Designing a minibinder against a Hikeshi-like protein

The target was a Hikeshi-like domain-containing protein from Tracheophyta.

Target sequence: MFGVVFPNRSFPMDISAFSQIDTFHWILDMNTFVGEAYDQVRELCIFLLNDFTLPPDKALAVYIQSPGCPFVFCGAVTLTRPSAVLTLAWPEPGGSLTPQLQITGPDAPPMSAKIGVSVEELASLPSLDVTAEKRIERLALKVGESLFNFMQSFCGVDGSKLVVPMDILDRWFKKFQDRAKRDPEYLKGFAL

Starting binder sequence: NNEEEIEREKRKKSMLQMLLDYLQKQLKKTPPSDPFYRILRQLIRALKYVIRRIERRIRRLEAQ

Modelled complex:
């Protein structure tokens, strides 16, 4: 089957920790199982066990649901990538303009945070790790912004055009290398 | 406005493509033993990924 562990927070758990909804769907209730505020649990390791038969065209997809919110896709594991540590980027509840510390009594039914696991078509999934793809995008945009700001420091804007020296990229690259050597923390923001 | 957004995305793509071409040339000059080699490979990979996403976004906007 499959298993999960919350790194630094739990022992490994197998499928028995989940409520099976149907043949291909499982739910874990975070509020009753983990014993902590759900939004402080930000990582999940999910892994296939040797006895789990997952077809090559299928994936084991992971979703999270903040109370009052729809499920949000986090990532998946496959036969060729049978384990992963996924980031649980819990969305704010649907009433983000309403404080979470609402003391209204028992009128509203309790809503709990959930983790969903499902078997899905691999081709239908947008990625295997949503947060990792966002980090890659942020890295590239941060570097592009650095280059753009550097070019503006050498010349003024004339209408919709920048006028820069012919060797602007060499100048930028030298400063980028020098910055990276002087400040080891500078490159930590580029970790993938 | 789609036309303004398309133009902004095309300018972003052009700048990132220029940077990608430059870094690929720098990688060819960098021996694998150089500490900066791995950094260049990571930057090149990230730029290729983002450029592909920008191209898809432009195509979606142009189809509207």
């Amino acid at each position: 089957m499959f298993g999960v562990v919350f790194p630094n927070r739990s022992f490994p758990m197998d499928i028995s920790a989940f409520s099976q909804i149907d043949t291909f769907h499982w739910i874990l209730d975070m509020n009753t199982f983990v014993g902590e505020a759900y939004d402080q649990v930000r990582e999940l390791c999910i892994f296939l066990l040797n006895d789990f038969t997952l077809p090559p065209d299928k994936a084991l997809a992971v979703y999270i649901q903040s109370p009052g919110c729809p499920f949000v896709f986090c990532g998946a594991v496959t036969l060729t990538r049978p384990s992963a540590v996924l980031t649980l980027a819990w969305p704010e509840p649907g009433g983000s303009l309403t404080p979470q510390l609402q003391i209204t009594g028992p009128d509203a039914p309790p809503m709990s945070a959930k983790i969903g696991v499902s078997v899905e078509e691999l081709a239908s999934l947008p990625s295997l790790d949503v947060t990792a793809e966002k980090r890659i995008e942020r890295l590239a945009l941060k570097v592009g912004e650095s280059l753009f700001n550097f070019m503006q420091s050498f010349c003024g804007v004339d209408g919709s055009k920048l006028v820069v020296p012919m060797d602007i990229l060499d100048r930028w690259f030298k400063k980028f290398q020098d910055r990276a050597k002087r400040d080891p923390e500078y490159l930590k923001g580029f970790a993938l | 406005n789609n036309e303004e957004e398309i133009e902004r995305e095309k300018r972003k793509k052009s700048m990132l493509q220029m940077l990608l071409d430059y870094l690929q040339k720098q990688l060819k000059k960098t021996p694998p033993s150089d500490p900066f080699y791995r950094i260049l490979r990571q930057l090149i990979r990230a730029l290729k990924y983002v450029i592909r996403r920008i191209e898809r976004r432009i195509r979606r906007l142009e189809a509207q």

All structures and effects on binding were computed with a model, and none was measured.

The first variant, Arg53Lys, was predicted to strengthen binding. On the binder's second helix, both arginine and lysine formed a salt bridge with the target's Glu137. Binder Ala46 gained contacts with target Ile136 and Ala140, so the benefit may have come from closer seating of the helix. This variant became the incumbent, the best design so far and the basis for the next substitution.

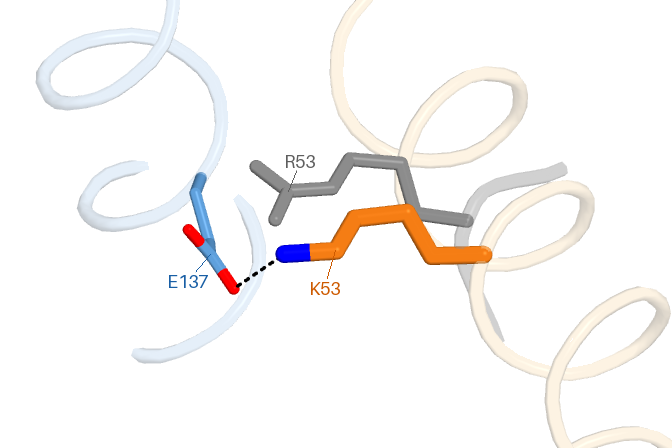
Arg53Lys beside target Glu137, with the old side chain in gray, the new one in orange and target residues in blue. These views use one predicted model apiece and draw its polar contacts as dashes; the text goes by what most predictions agree on, which may be fewer bonds.

Gln42Glu was computed to be unfavorable. The glutamine, also on the second helix, had only grazed target Leu139 and Leu192. Glutamate grazed Leu139 alone, and binder Ala46 lost its contact with target Ile136. A charge beside nonpolar residues can be costly, although such faint contacts left the cause uncertain.

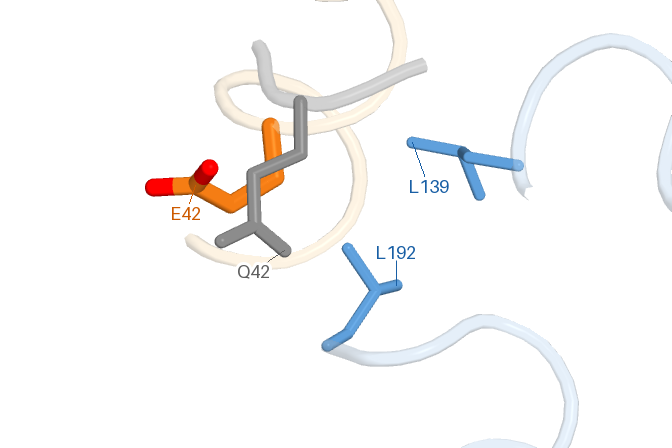
Gln42Glu with target Leu139 and Leu192.

Leu23Thr/Leu43His/Ala46Leu was much less likely to bind, by the model. In the incumbent, Leu23 on the first helix had rested against target Phe173, Leu43 against target Leu139 and Phe176, and Ala46 against target Ile136, Leu139 and Ala140. The variant could not be placed reliably. It made two hydrophobic positions more polar and enlarged a third, and any of these changes could have contributed.

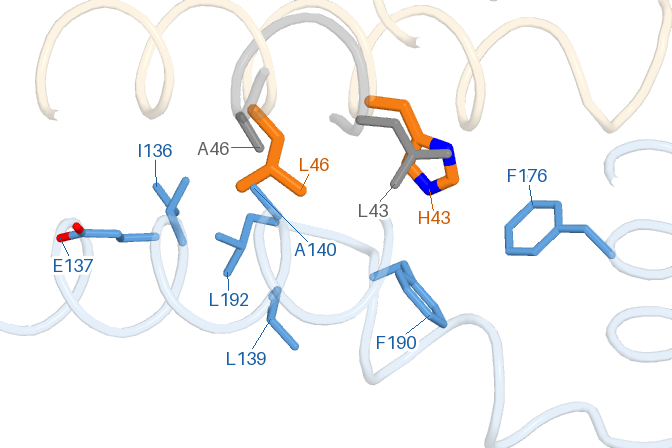
Ala46Leu and Leu43His among target Ile136, Glu137, Leu139, Ala140, Phe176, Phe190 and Leu192.

Gln42Glu/Leu47Thr/Tyr49Val was inferior by the score, and its binding geometry was uncertain. Besides repeating the glutamate, it replaced a leucine lying lightly against target Ala140 and a tyrosine that had hydrogen-bonded to target Glu133 and packed against Ile136. Because Gln42Glu had been unfavorable alone, the result said little about the other two substitutions.

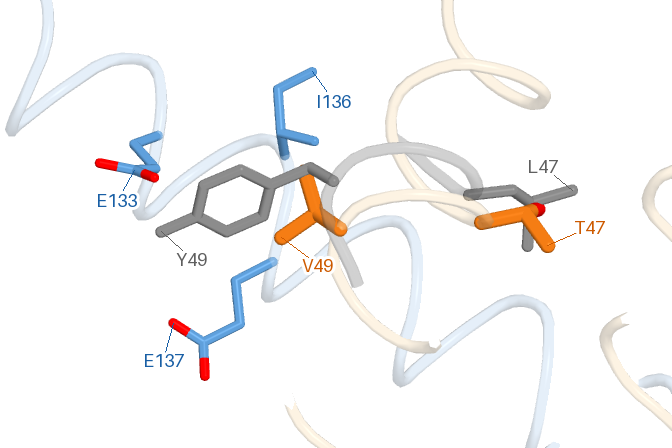
Tyr49Val and Leu47Thr near target Glu133, Ile136 and Glu137.

Phe36Gln was predicted to weaken binding. The phenylalanine, early in the binder's second helix, had packed against target Phe173, Phe176 and Gln177. With glutamine, the model found no dependable arrangement of the complex. A polar amide was probably a poor replacement for a ring in this aromatic cluster.

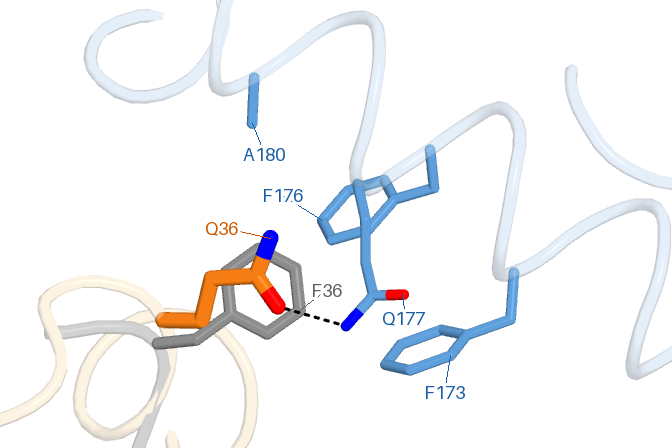
Phe36Gln with target Phe173, Phe176, Gln177 and Ala180.

Leu19Met/Phe36Gln/Arg38Trp was computed to be strongly unfavorable, again without a trustworthy placement. Binder Leu19 had sat against target Leu147 and Trp172, whereas Arg38 had no consistent partner. The loss exceeded that from Phe36Gln alone, suggesting a further cost from one or both added substitutions.

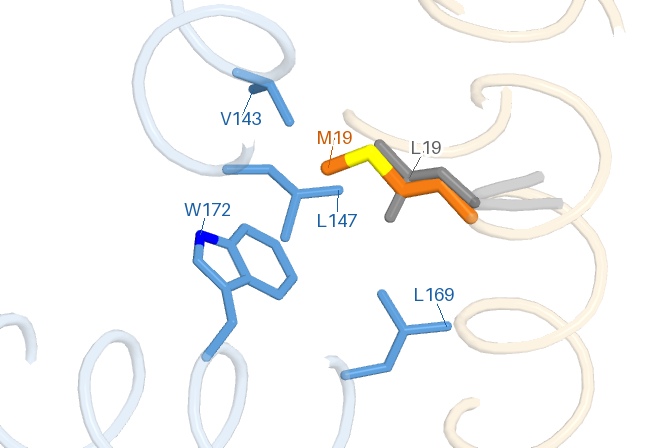
Leu19Met with target Val143, Leu147, Leu169 and Trp172.

Tyr49Val alone left predicted binding essentially unchanged. Valine kept the contact with target Ile136 but gave up the hydrogen bond and packing with Glu133. Meanwhile, binder Met15 gained contact with target Met151, and binder Lys53 packed against target Glu137. The hydrogen bond was apparently dispensable or compensated for, and the incumbent kept its tyrosine.

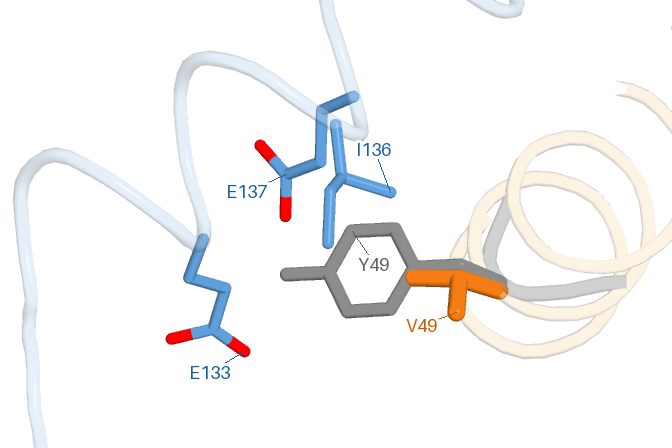
Tyr49Val with target Glu133, Ile136 and Glu137.

Ala46Val made the binder less likely to bind, by the model. Alanine had fitted against target Ile136, Leu139 and Ala140, while the valine variant had no well-defined position on the target. Valine is larger and branches close to the backbone, so it may have crowded a site where the helices approached closely.

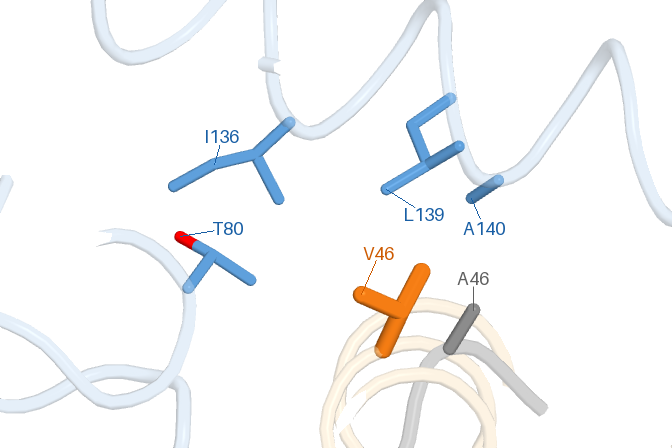
Ala46Val with target Thr80, Ile136, Leu139 and Ala140.

Tyr49Arg was about level with the incumbent by the score and was not kept. Arginine formed salt bridges with target Glu133 and Glu137 but lost the tyrosine's packing on Ile136. Binder Ala46 lost contact with target Leu139 and Ala140, while binder Leu19, Leu47 and Val50 found new nonpolar partners. The charge pairs brought no net gain, perhaps because the rearranged packing offset them.

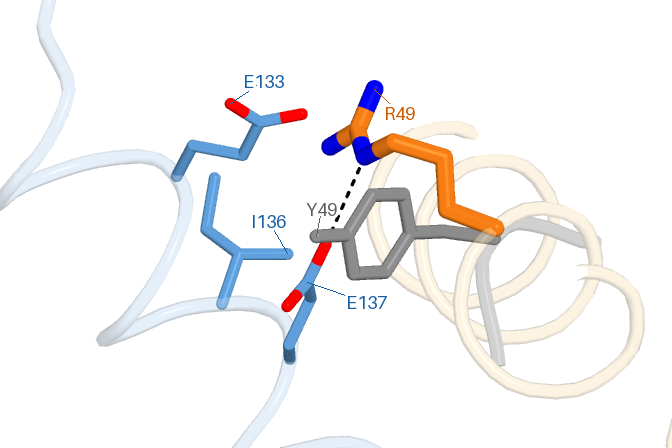
Tyr49Arg with target Glu133, Ile136 and Glu137.

Leu16Tyr was computed to be favorable and became the incumbent. On the first helix, leucine had made no lasting contact, but the longer tyrosine reached target Gly144. Glycine has no side chain, leaving backbone that a flat ring can cover. Binder Met15 also gained contact with that glycine, and binder Tyr49 with target Glu137.

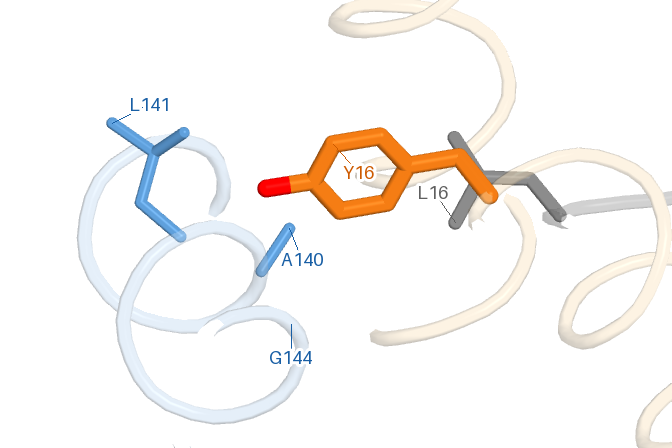
Leu16Tyr with target Ala140, Leu141 and Gly144.

Next door, Met15Phe was predicted to strengthen binding and was carried forward. Methionine had touched target Gly144 and Phe148, and phenylalanine kept both while adding Leu147. The broad, rigid ring probably covered this hydrophobic patch more fully, even though binder Tyr16 no longer packed against the glycine.

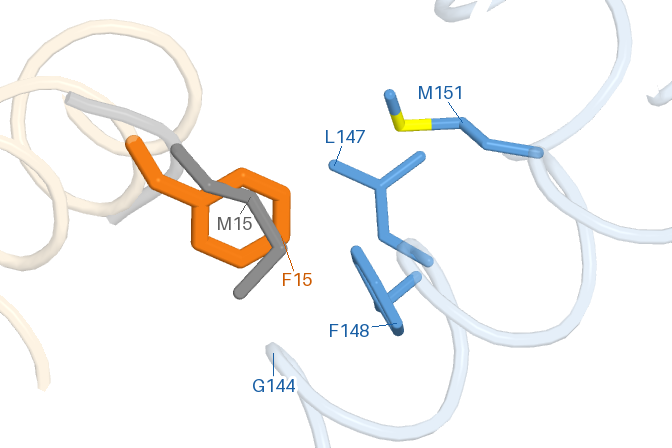
Met15Phe with target Gly144, Leu147, Phe148 and Met151.

Lys13Arg made no appreciable difference to the score and was set aside. Neither side chain at this first-helix position engaged the target consistently, and the positive charge was conserved.

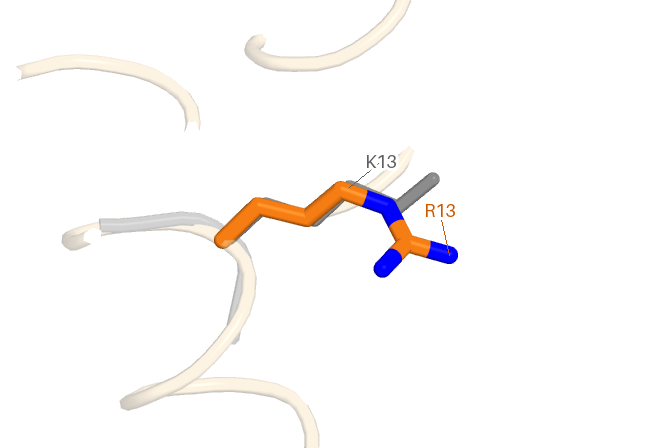
Lys13Arg, with no target residue close enough to be drawn.

Phe15Ser was predicted to weaken binding greatly. Serine kept none of the ring's contacts with target Gly144, Leu147 and Phe148, and binder Leu19 lost its packing on target Val143. A new hydrogen bond from binder Tyr22 to the backbone of target Leu169 did not make up for this. The order of phenylalanine, then methionine, then serine suggested that hydrophobic coverage mattered here.

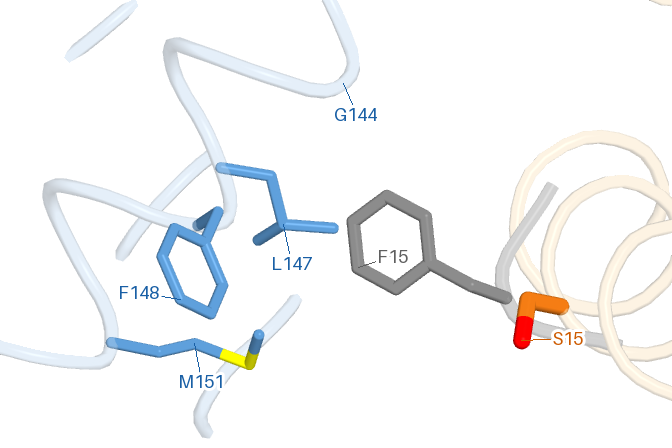
Phe15Ser with target Gly144, Leu147, Phe148 and Met151.

Gln42Glu/Leu43Ile/Arg45Tyr was superior by the score, and all three substitutions entered the incumbent. Position 42 packed against target Leu192 before and after, as did position 45 against target Ile136. Isoleucine at 43 kept target Val143 and Phe176 but lost Leu139. These contacts did not explain the gain, and no single substitution could be credited. Gln42Glu had been unfavorable alone in an earlier design, so either its effect depended on context or its companions outweighed it.

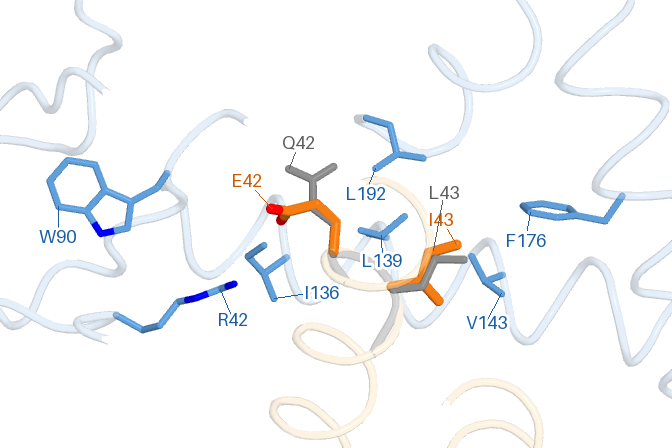
Leu43Ile and Gln42Glu, with the old binder laid onto the new pose, near target Arg42, Trp90, Ile136, Leu139, Val143, Phe176 and Leu192.

With Tyr16Val, the binder was less likely to bind, by the model. Tyrosine had only brushed target Ala140, Leu141 and Gly144, but valine made no regular contact at all, and binder Val50 lost its contact with target Glu137. Since tyrosine had also outperformed leucine, its reach probably helped even when the contact was light.

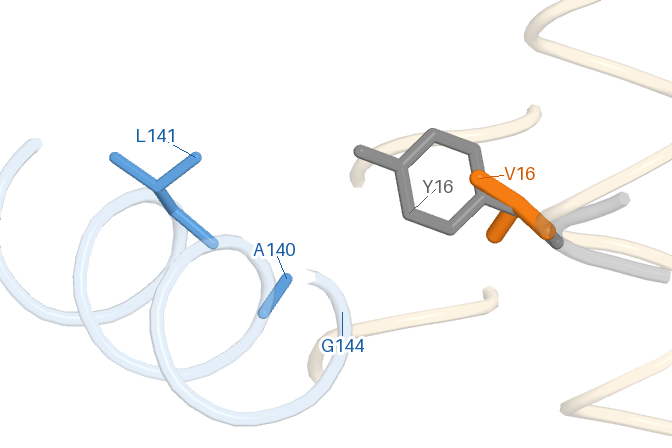
Tyr16Val with target Ala140, Leu141 and Gly144.

Ala46Trp was far inferior by the score. Tryptophan retained the alanine's three target partners and added Val143, while binder Tyr16 and Phe36 gained contacts with target Leu141 and Lys181, respectively. However, binder Leu19 lost target Val143, and binder Leu47 lost target Ala140. As with valine, the likely problem was bulk: a large ring can touch more residues while disturbing the fit of its neighbors.

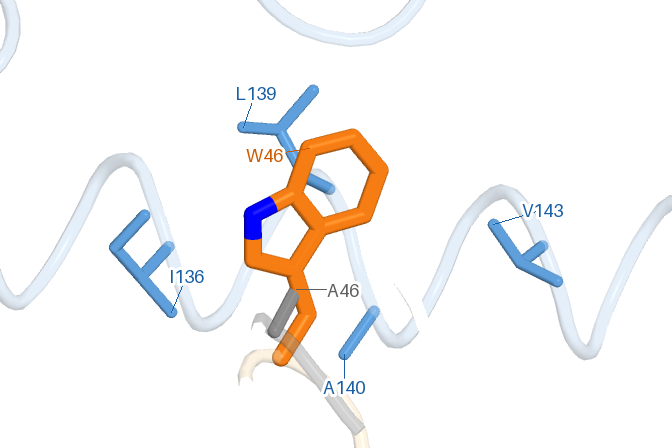
Ala46Trp with target Ile136, Leu139, Ala140 and Val143.

Ser14Ala was computed to be roughly neutral and was not adopted. Alanine generally favors helices more than serine does, but neither residue at this first-helix position made steady contact with the target.

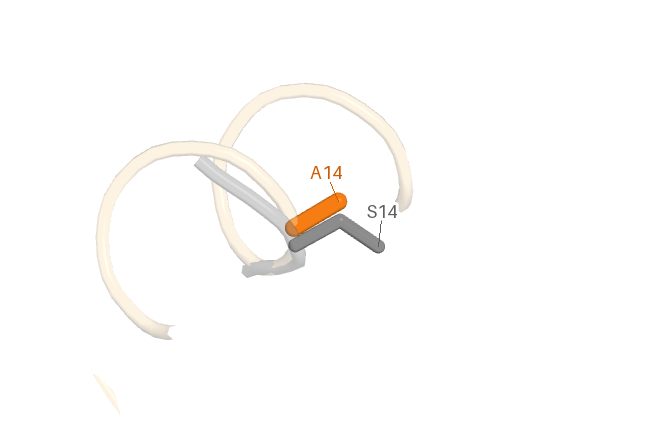
Ser14Ala, with no target residue near enough to be shown.

The best design overall carried Met15Phe/Leu16Tyr/Gln42Glu/Leu43Ile/Arg45Tyr/Arg53Lys. It was far superior to the starting binder by the score, and its interface was predicted with confidence.

Final binder sequence: NNEEEIEREKRKKSFYQMLLDYLQKQLKKTPPSDPFYRILREIIYALKYVIRKIERRIRRLEAQ

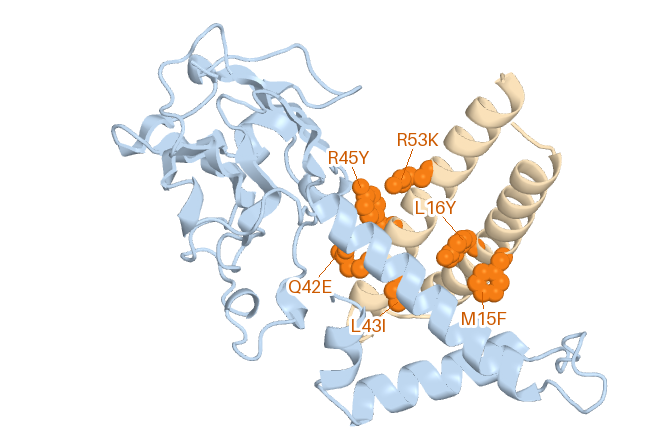
The final complex, with the target in pale blue, the binder in pale orange and side chains that differ from the start as orange spheres.

Against this target, the predictions favored a broad hydrophobic face spread over both binder helices. On the first, they favored an aromatic ring at position 15, covering target Gly144, Leu147 and Phe148, with a long aromatic neighbor at 16. On the second, they favored phenylalanine at 36, against target Phe173 and Phe176, and a small alanine at 46, against target Ile136, Leu139 and Ala140. Binder Leu19, Leu23 and Ile43 also lay in the modelled core, though they were changed only in combinations. Binder Tyr22 hydrogen-bonded to target Asp170 but was never varied.

At the polar edge, the predictions preferred lysine to arginine at binder position 53, opposite target Glu137. Position 49 accepted tyrosine, valine or arginine, and conservative changes at 13 and 14 mattered little. The changes to avoid, by the model, were polar replacements at 15 or 36, a shorter aliphatic side chain at 16, and added bulk at 46.